The target is a C-terminal OB-fold domain-containing protein of the ChsH2 family, from Actinomycetota; an OB-fold is a small, compact barrel of strands.

Target sequence: MEVTRQVQGTWDLSTFKFRIEGAGINNMLKEMKEAKLLGNRCHQCGTVYLPANFYCRKCHIAIHEPAEISDHGEVMSYTIGYADVRGNPLDEPRVSLMVKLDGSDTWIMGAGEDMKPEDVHIGMRVKIKWAEQRVGNLQDMESFIPE

Where does a binder sit on it? Here it sits across a mostly nonpolar surface. Target Phe16 and Phe18 lie on one strand, target Ile20, Leu29 and Pro51 lie nearby, and target Ile108 and Met109 lie on another strand. Arginines, among them target Arg5, Arg57 and Arg94, add positive charge around it.

The starting binder is a 94-residue minibinder, mostly helical. Its first strand pairs backbone to backbone with target Phe16 and Phe18, and its second helix lays Phe34 and Trp38 over the nonpolar patch.

Starting binder: DQEYEVDFGFMSPEMLEDLLDQFEDDEDLDEFLFQITWFLYQVKKQGPQQLAVKAEPFIRQTGLSDKQAEVLRQFISLLVGQGGEKYTDKYRRQ

Computed backbone of the complex, before any changes:
Amino acid sequence: MEVTRQVQGTWDLSTFKFRIEGAGINNMLKEMKEAKLLGNRCHQCGTVYLPANFYCRKCHIAIHEPAEISDHGEVMSYTIGYADVRGNPLDEPRVSLMVKLDGSDTWIMGAGEDMKPEDVHIGMRVKIKWAEQRVGNLQDMESFIPE
Amino acid sequence: DQEYEVDFGFMSPEMLEDLLDQFEDDEDLDEFLFQITWFLYQVKKQGPQQLAVKAEPFIRQTGLSDKQAEVLRQFISLLVGQGGEKYTDKYRRQ
């Protein structure tokens, strides 16, 4: 929350340190340590957000009701990249996914692993590849892999 | 409360400050910082070309506020455009 978001000295690497405050996000991170996902449900319209938003974008009210969301889901959009940022062919194509996890009404982005580009399609079932050692932060989610 | 260290390696400190100073509401800023950190952790595996393709679907489907979405669009524009020709090579696929 601190607006003293110190970007000084980070330009050579553009590193920025900040602290996220908020019970909903902290609860989500605790559950990720156990390979579980927690979003927020709007008590008015029932929309379930992941990550755990602080308010409902449809109803414009604060929300705080936790909702457990599956780590399995469905590909809603994908892109296959065949070249790096310089235009050089990649040794392996990169798969980028937007996934709707079961129980969520929002989509999240992630890399696809262990899947051939020709097999990727809308509706494909995927699951989160969790880090083997989780610490309760976003790095605990590594990628999406086939279900 | 979690403390995060995020690498915005393609962005000057002044650009980052300008983006974050657009938020007056600390809760909106906290939400944005969380979502951008989530986004950046996934980016390490996908590369900037895929970010440009996925930005608008991500914005429309993640529940971002209009302000958060606007700042994210600016962030992605800087990410994709940083480094000039290196970031504008063809990557519109599928």

Every structure and every outcome below is computed; none is measured. Each design is compared with the baseline, the best design so far.

## Design 1: loop residue 48

Could you say whether the binder attaches better than before after p.Pro48Ser?

Prediction: No, about as before. The baseline stays.

Pro48 touches target Val85; Ser48 touches target Gly81 instead. One small contact replaces another, which may be why little changes.

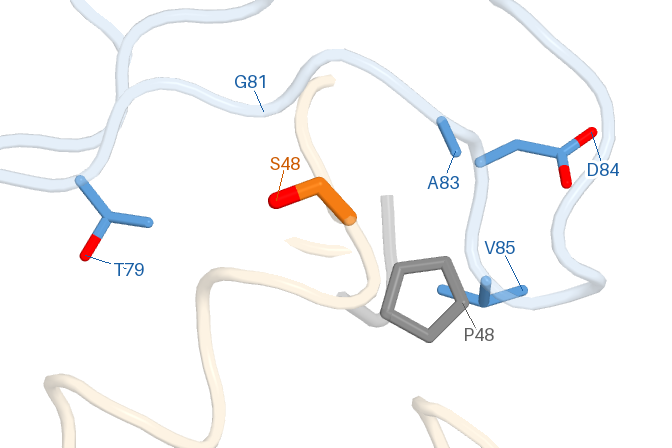
p.Pro48Ser near target Gly81 and Val85, with the old side chain gray, the new one orange and the target's residues blue. The close-ups each come from a single predicted structure, whose polar contacts are dashed; the text counts only contacts that most of the models share.

## Design 2: helix 2, residue 27

Does p.Glu27Val push the affinity up or down?

Prediction: Neither direction, it seems. The baseline stays.

Glu27 rests against target Phe54, and so does Val27. The charge goes but the contact remains, a likely reason for the level result.

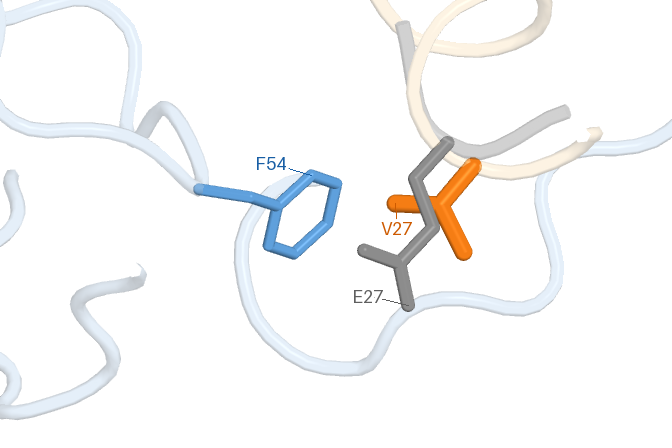
p.Glu27Val beside target Phe54.

## Design 3: helix 3, residue 53

How does binding shift, if at all, with the p.Val53Glu variant?

Prediction: It doesn't shift. The baseline stays.

Val53 meets target Thr79, and Glu53 all but loses that contact. Since Val53 has only this one neighbor on the target, there is probably little to lose.

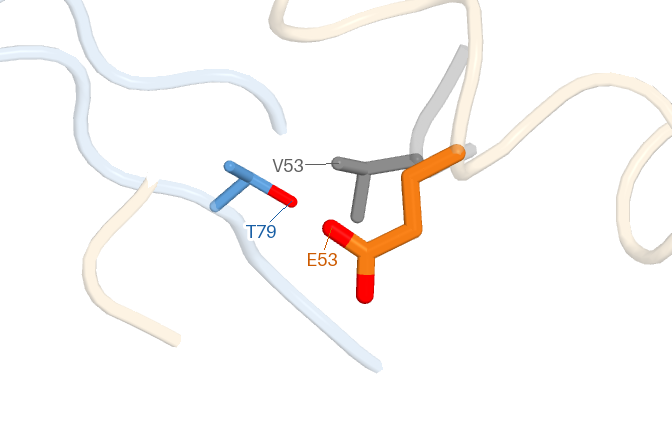
p.Val53Glu beside target Thr79.

## Design 4: helix 2, residue 38

Does the binder attach better once it carries p.Trp38His?

Prediction: No, about as before. The baseline stays.

Trp38 covers target Met28, Pro51, Ile108, Leu138 and Met141. His38 keeps only Ile108 but hydrogen-bonds to the backbone of target Met109. That polar contact may offset some of the lost nonpolar area.

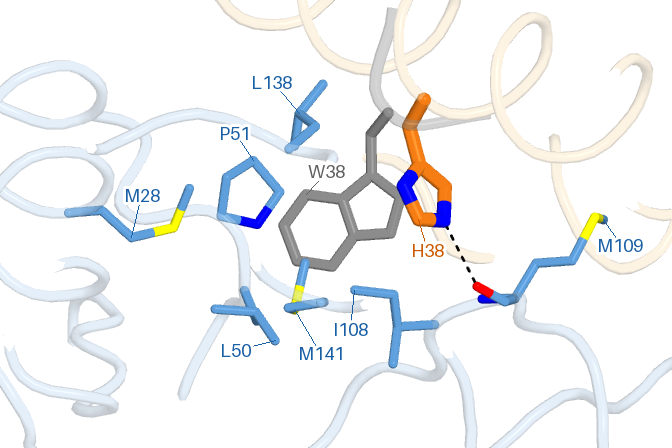
p.Trp38His among target Pro51, Ile108, Met109 and Leu138.

## Design 5: residues 7, 12 and 47

Up or down: where does p.Asp7Glu + p.Ser12Gly + p.Gly47Glu push the affinity?

Prediction: Neither direction, it seems. The baseline stays.

Glu47, in a loop, forms a salt bridge with target Arg94 where Gly47 has almost no contact. It also lies against target Asp84, whose like charge may blunt the benefit. Glu7 reaches target Leu13, while position 12 has little contact before or after.

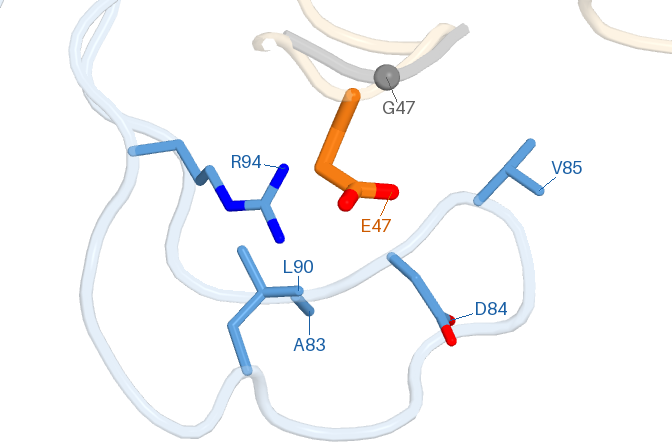
p.Gly47Glu near target Asp84, Leu90 and Arg94.

## Design 6: residues 42 and 63

What happens to binding with p.Gln42Ser + p.Gly63Ser?

Prediction: It doesn't shift. The baseline stays.

On helix 2, Ser42 keeps target Met109 but loses Gly110. In a loop, residue 63 keeps its backbone hydrogen bonds to target Asn53 and Arg57, and the serine side chain adds another to Asn53. Small losses and gains may simply cancel.

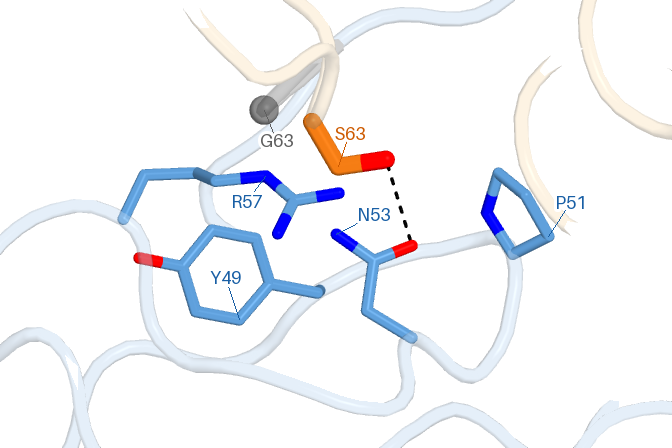
p.Gly63Ser near target Tyr49, Asn53 and Arg57.

## Design 7: helix 4, residue 68

Is the binder better attached after p.Gln68Asp?

Prediction: No, about as before. The baseline stays.

Gln68 hydrogen-bonds to target Arg57; Asp68 holds no steady contact. Opposite charge alone does not secure a partner, and the shorter side chain perhaps falls short.

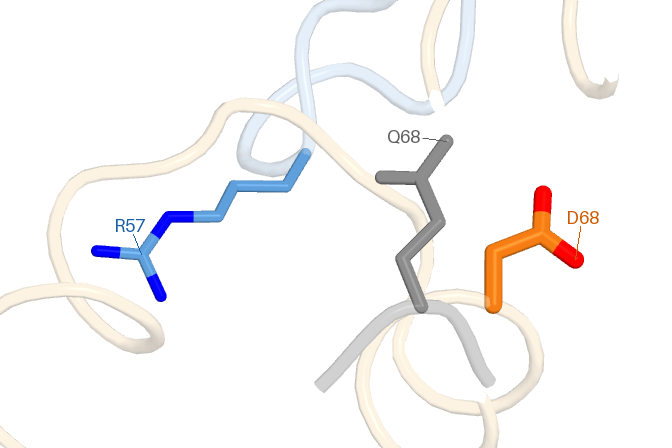
p.Gln68Asp near target Arg57.

## Design 8: residues 34 and 64

Would p.Phe34Asn + p.Leu64Met send the affinity up or down?

Prediction: Neither direction, it seems. The baseline stays.

Phe34, on helix 2, touches six target residues; Asn34 keeps two, Ile20 and Ile25. Met64 gains a backbone hydrogen bond to target Arg57. The whole binder also shifts, and residues 84 to 86 pick up contacts with target Tyr82 and Val85, which may make up for what is lost.

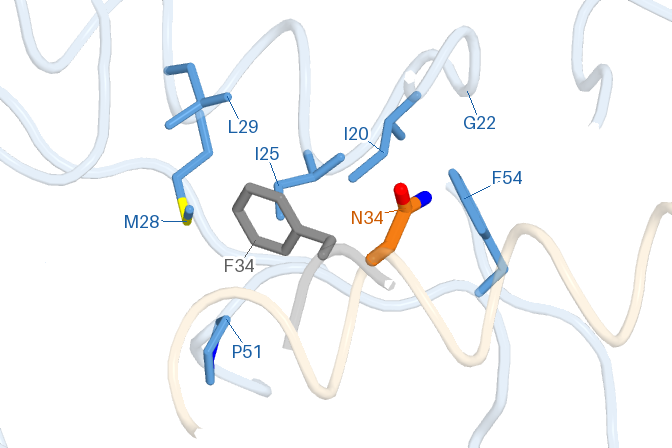
p.Phe34Asn near target Ile20, Ile25, Leu29 and Pro51.

## Design 9: residues 4 and 57

And with p.Tyr4Phe + p.Pro57Gln, how does binding shift?

Prediction: It shifts upward, by a large margin. Both edits carry forward into a new baseline.

Phe4, on strand 1, keeps every contact of Tyr4: the backbone pairing with target Phe18 and the side-chain contacts with Phe18, Ile20, Leu29 and Asn137. On helix 3, Gln57 gains a hydrogen bond to target Ser77, which a proline side chain cannot make. That may help, but the edits arrive together and their shares stay unknown.

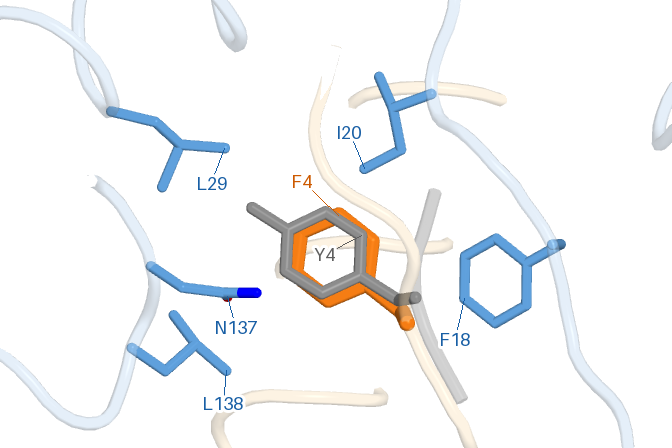
p.Tyr4Phe near target Phe18, Ile20, Leu29 and Asn137.

## Design 10: residues 8 and 49

Does p.Phe8Ser + p.Gln49Lys leave the binder better attached than the new baseline?

Prediction: No, it attaches less well. The baseline stays.

Ser8 keeps its backbone pairing with target Ser14 and its contact with Phe16, but loses target Trp11. Lys49 loses Gln49's hydrogen bond to the backbone of target Ala83. The missing aromatic contact at position 8 is a plausible cost, though the binder also shifts and the edits are not separated.

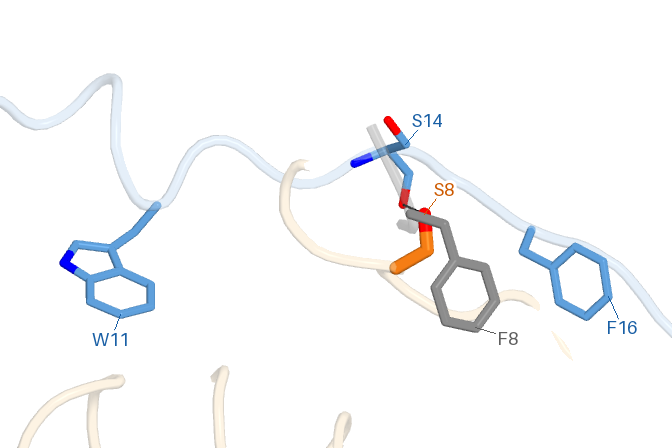
p.Phe8Ser near target Trp11, Ser14 and Phe16.

## Design 11: helix 2, residues 29, 33 and 35

Which way does p.Leu29Ile + p.Leu33Met + p.Gln35Glu push the affinity?

Prediction: Down, and far down. The baseline stays.

Ile29 loses target Val7. Met33 keeps Phe18 and swaps Val7 for Phe16. Glu35 nearly loses Pro51, a nonpolar residue that offers a negative charge no partner. The binder shifts too, so no single edit can be blamed.

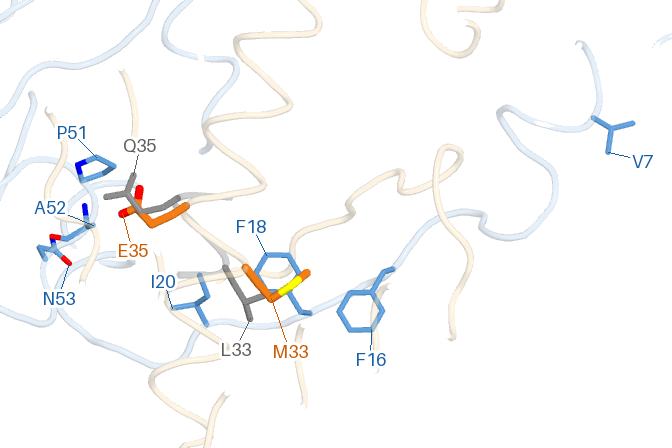
p.Leu33Met and p.Gln35Glu near target Val7, Phe16, Phe18 and Pro51.

## Design 12: helix 5, residue 87

Does binding shift with p.Tyr87Ala?

Prediction: It doesn't shift. The baseline stays.

Tyr87 touches only target Val85, and Ala87 touches nothing steadily. A lone contact at the rim is probably worth little.

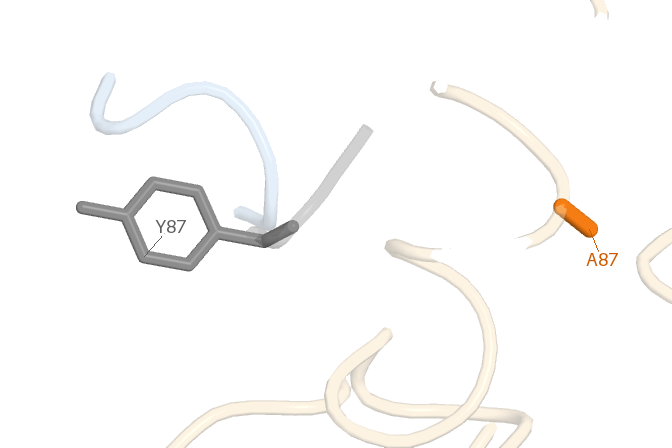
p.Tyr87Ala, the old binder laid onto the new pose, with no target residue close enough to be drawn.

## Design 13: loop residue 50

Does p.Gln50Asn help the binder attach?

Prediction: Yes, it attaches better. The edit joins p.Tyr4Phe and p.Pro57Gln in the baseline.

Asn50 keeps Gln50's contact with target Thr79 and adds a hydrogen bond to the backbone of target Ile80. Next door, Gln49 now bonds to target Arg94. The shorter amide probably suits this spot, and as the only edit, it earns the predicted gain.

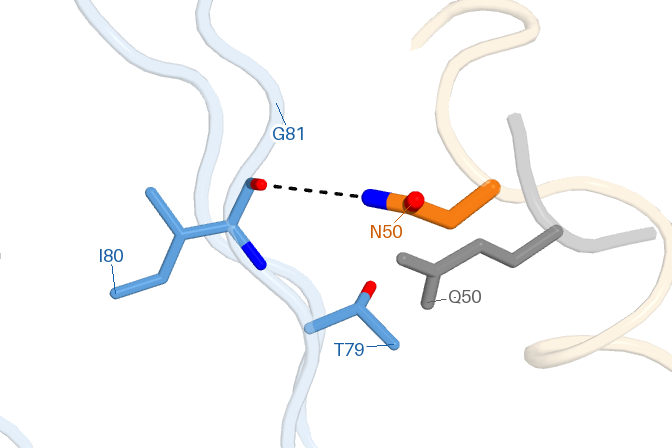
p.Gln50Asn near target Thr79, Ile80 and Gly81.

## Design 14: helix 1, residue 20

Up or down with p.Leu20Ala?

Prediction: Down. The baseline stays.

At position 20 the backbone hydrogen bond to target Arg5 disappears. The edit removes nonpolar bulk, which may unsettle the helix locally, but the contacts only partly explain the loss.

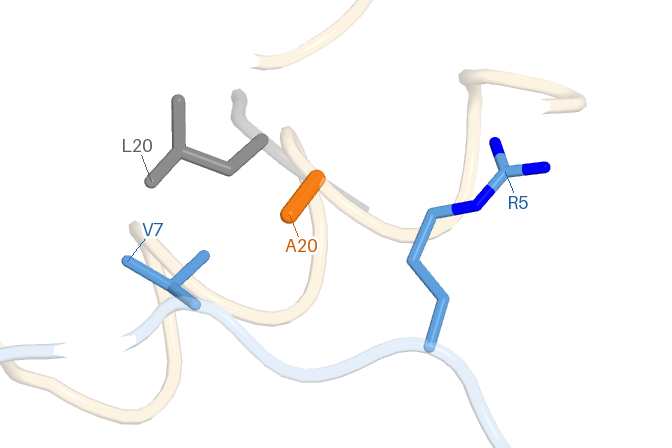
p.Leu20Ala near target Arg5 and Val7.

## Design 15: helix 2, residues 33, 34 and 42

How does binding shift with p.Leu33Phe + p.Phe34His + p.Gln42His?

Prediction: It shifts downward, by a large margin. The baseline stays.

Before the edits, Leu33 meets target Val7 and Phe18, Phe34 covers the patch from Ile20 to Leu138, and Gln42 meets Met109 and Gly110. Afterward the model settles on no reliable placement, so the new contacts cannot be read. Asn34 is tolerated in Design 8, so losing Phe34 need not be the cause.

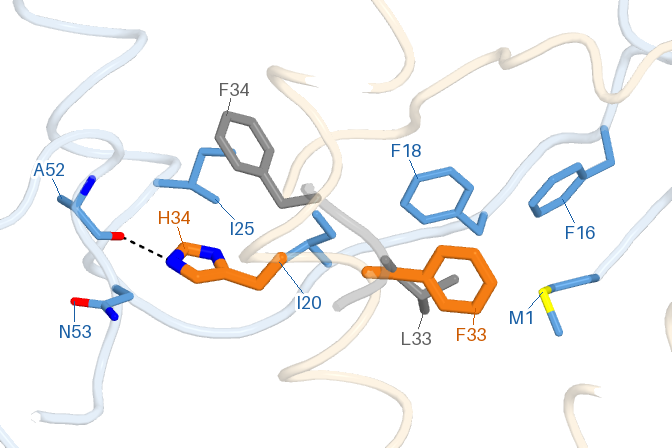
p.Phe34His and p.Leu33Phe near target Phe16, Phe18, Ile20 and Ile25.

## Design 16: residues 25, 27 and 61

Is the binder better attached with p.Asp25Asn + p.Glu27Lys + p.Gln61Gly?

Prediction: Yes, it attaches better. All three edits carry forward.

Asn25 keeps the hydrogen bond to target Tyr55. Lys27 still touches Phe54 and Tyr55 but loses its hydrogen bond to Tyr55. Gly61 keeps the backbone pairing with target Trp107 without side-chain contact. These changes do not explain the gain; elsewhere, Gln57 adds a hydrogen bond to the backbone of target Tyr78. Credit stays shared.

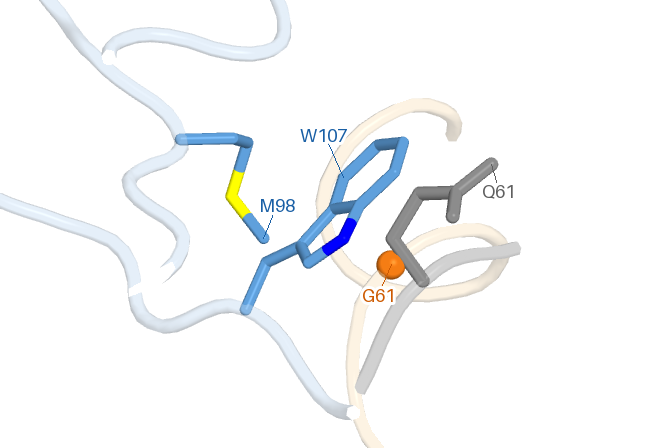
p.Gln61Gly near target Met98 and Trp107.

## Design 17: residues 3, 16 and 45

Does p.Glu3Asp + p.Leu16Tyr + p.Lys45Arg move the affinity up or down?

Prediction: Down. The baseline stays.

Asp3 forms a salt bridge with target Arg19, Tyr16 keeps Leu16's contacts with Trp11 and Phe16, and Arg45 keeps its hydrogen bond to the backbone of Glu142. Nothing visible is lost, so the contacts leave the result unexplained.

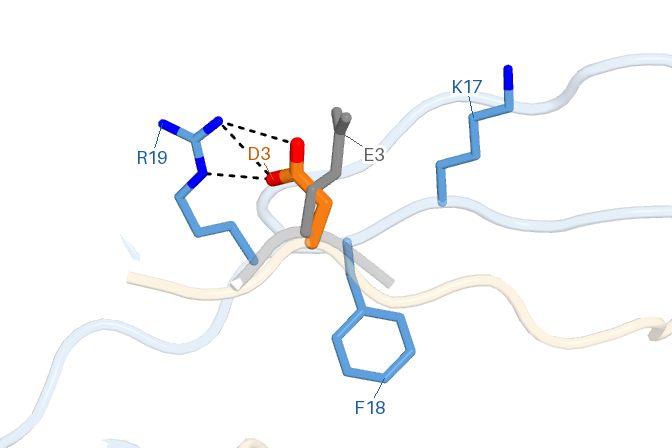
p.Glu3Asp near target Lys17, Phe18 and Arg19.

## What this target wants

The best design overall is Design 16, carrying p.Tyr4Phe, p.Asp25Asn, p.Glu27Lys, p.Gln50Asn, p.Pro57Gln and p.Gln61Gly. It is predicted to bind far better than the start.

Final binder: DQEFEVDFGFMSPEMLEDLLDQFENDKDLDEFLFQITWFLYQVKKQGPQNLAVKAEQFIRGTGLSDKQAEVLRQFISLLVGQGGEKYTDKYRRQ

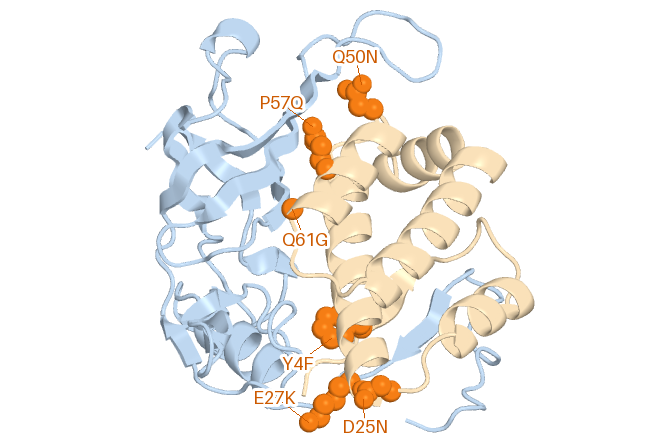
The whole final complex, with the target pale blue, the binder pale orange and the side chains that differ from the start shown as orange spheres.

So what do the predictions favor? First, a strand at residues 4 to 9 that pairs with target Ser14, Phe16 and Phe18, with aromatic side chains at 4 and 8 against the nonpolar surface. The evidence for both side chains comes from joint edits. Second, a helix that lays Phe34 and Trp38 over target Ile20, Pro51 and Ile108, though single polar swaps there are tolerated in some designs. Third, short polar side chains facing the strand at target Ser77 to Gly81: Asn50 has the clearest support, as a lone edit, while Gln57 shares its credit.

What is best avoided? Trimming Leu20 to alanine is the one clear single-edit loss. Bundled changes at 29, 33 and 35, or at 33, 34 and 42, fare far worse, though the culprit is unknown. And a new salt bridge is no guarantee: those to target Arg94 and Arg19 both appear in designs that fail to improve.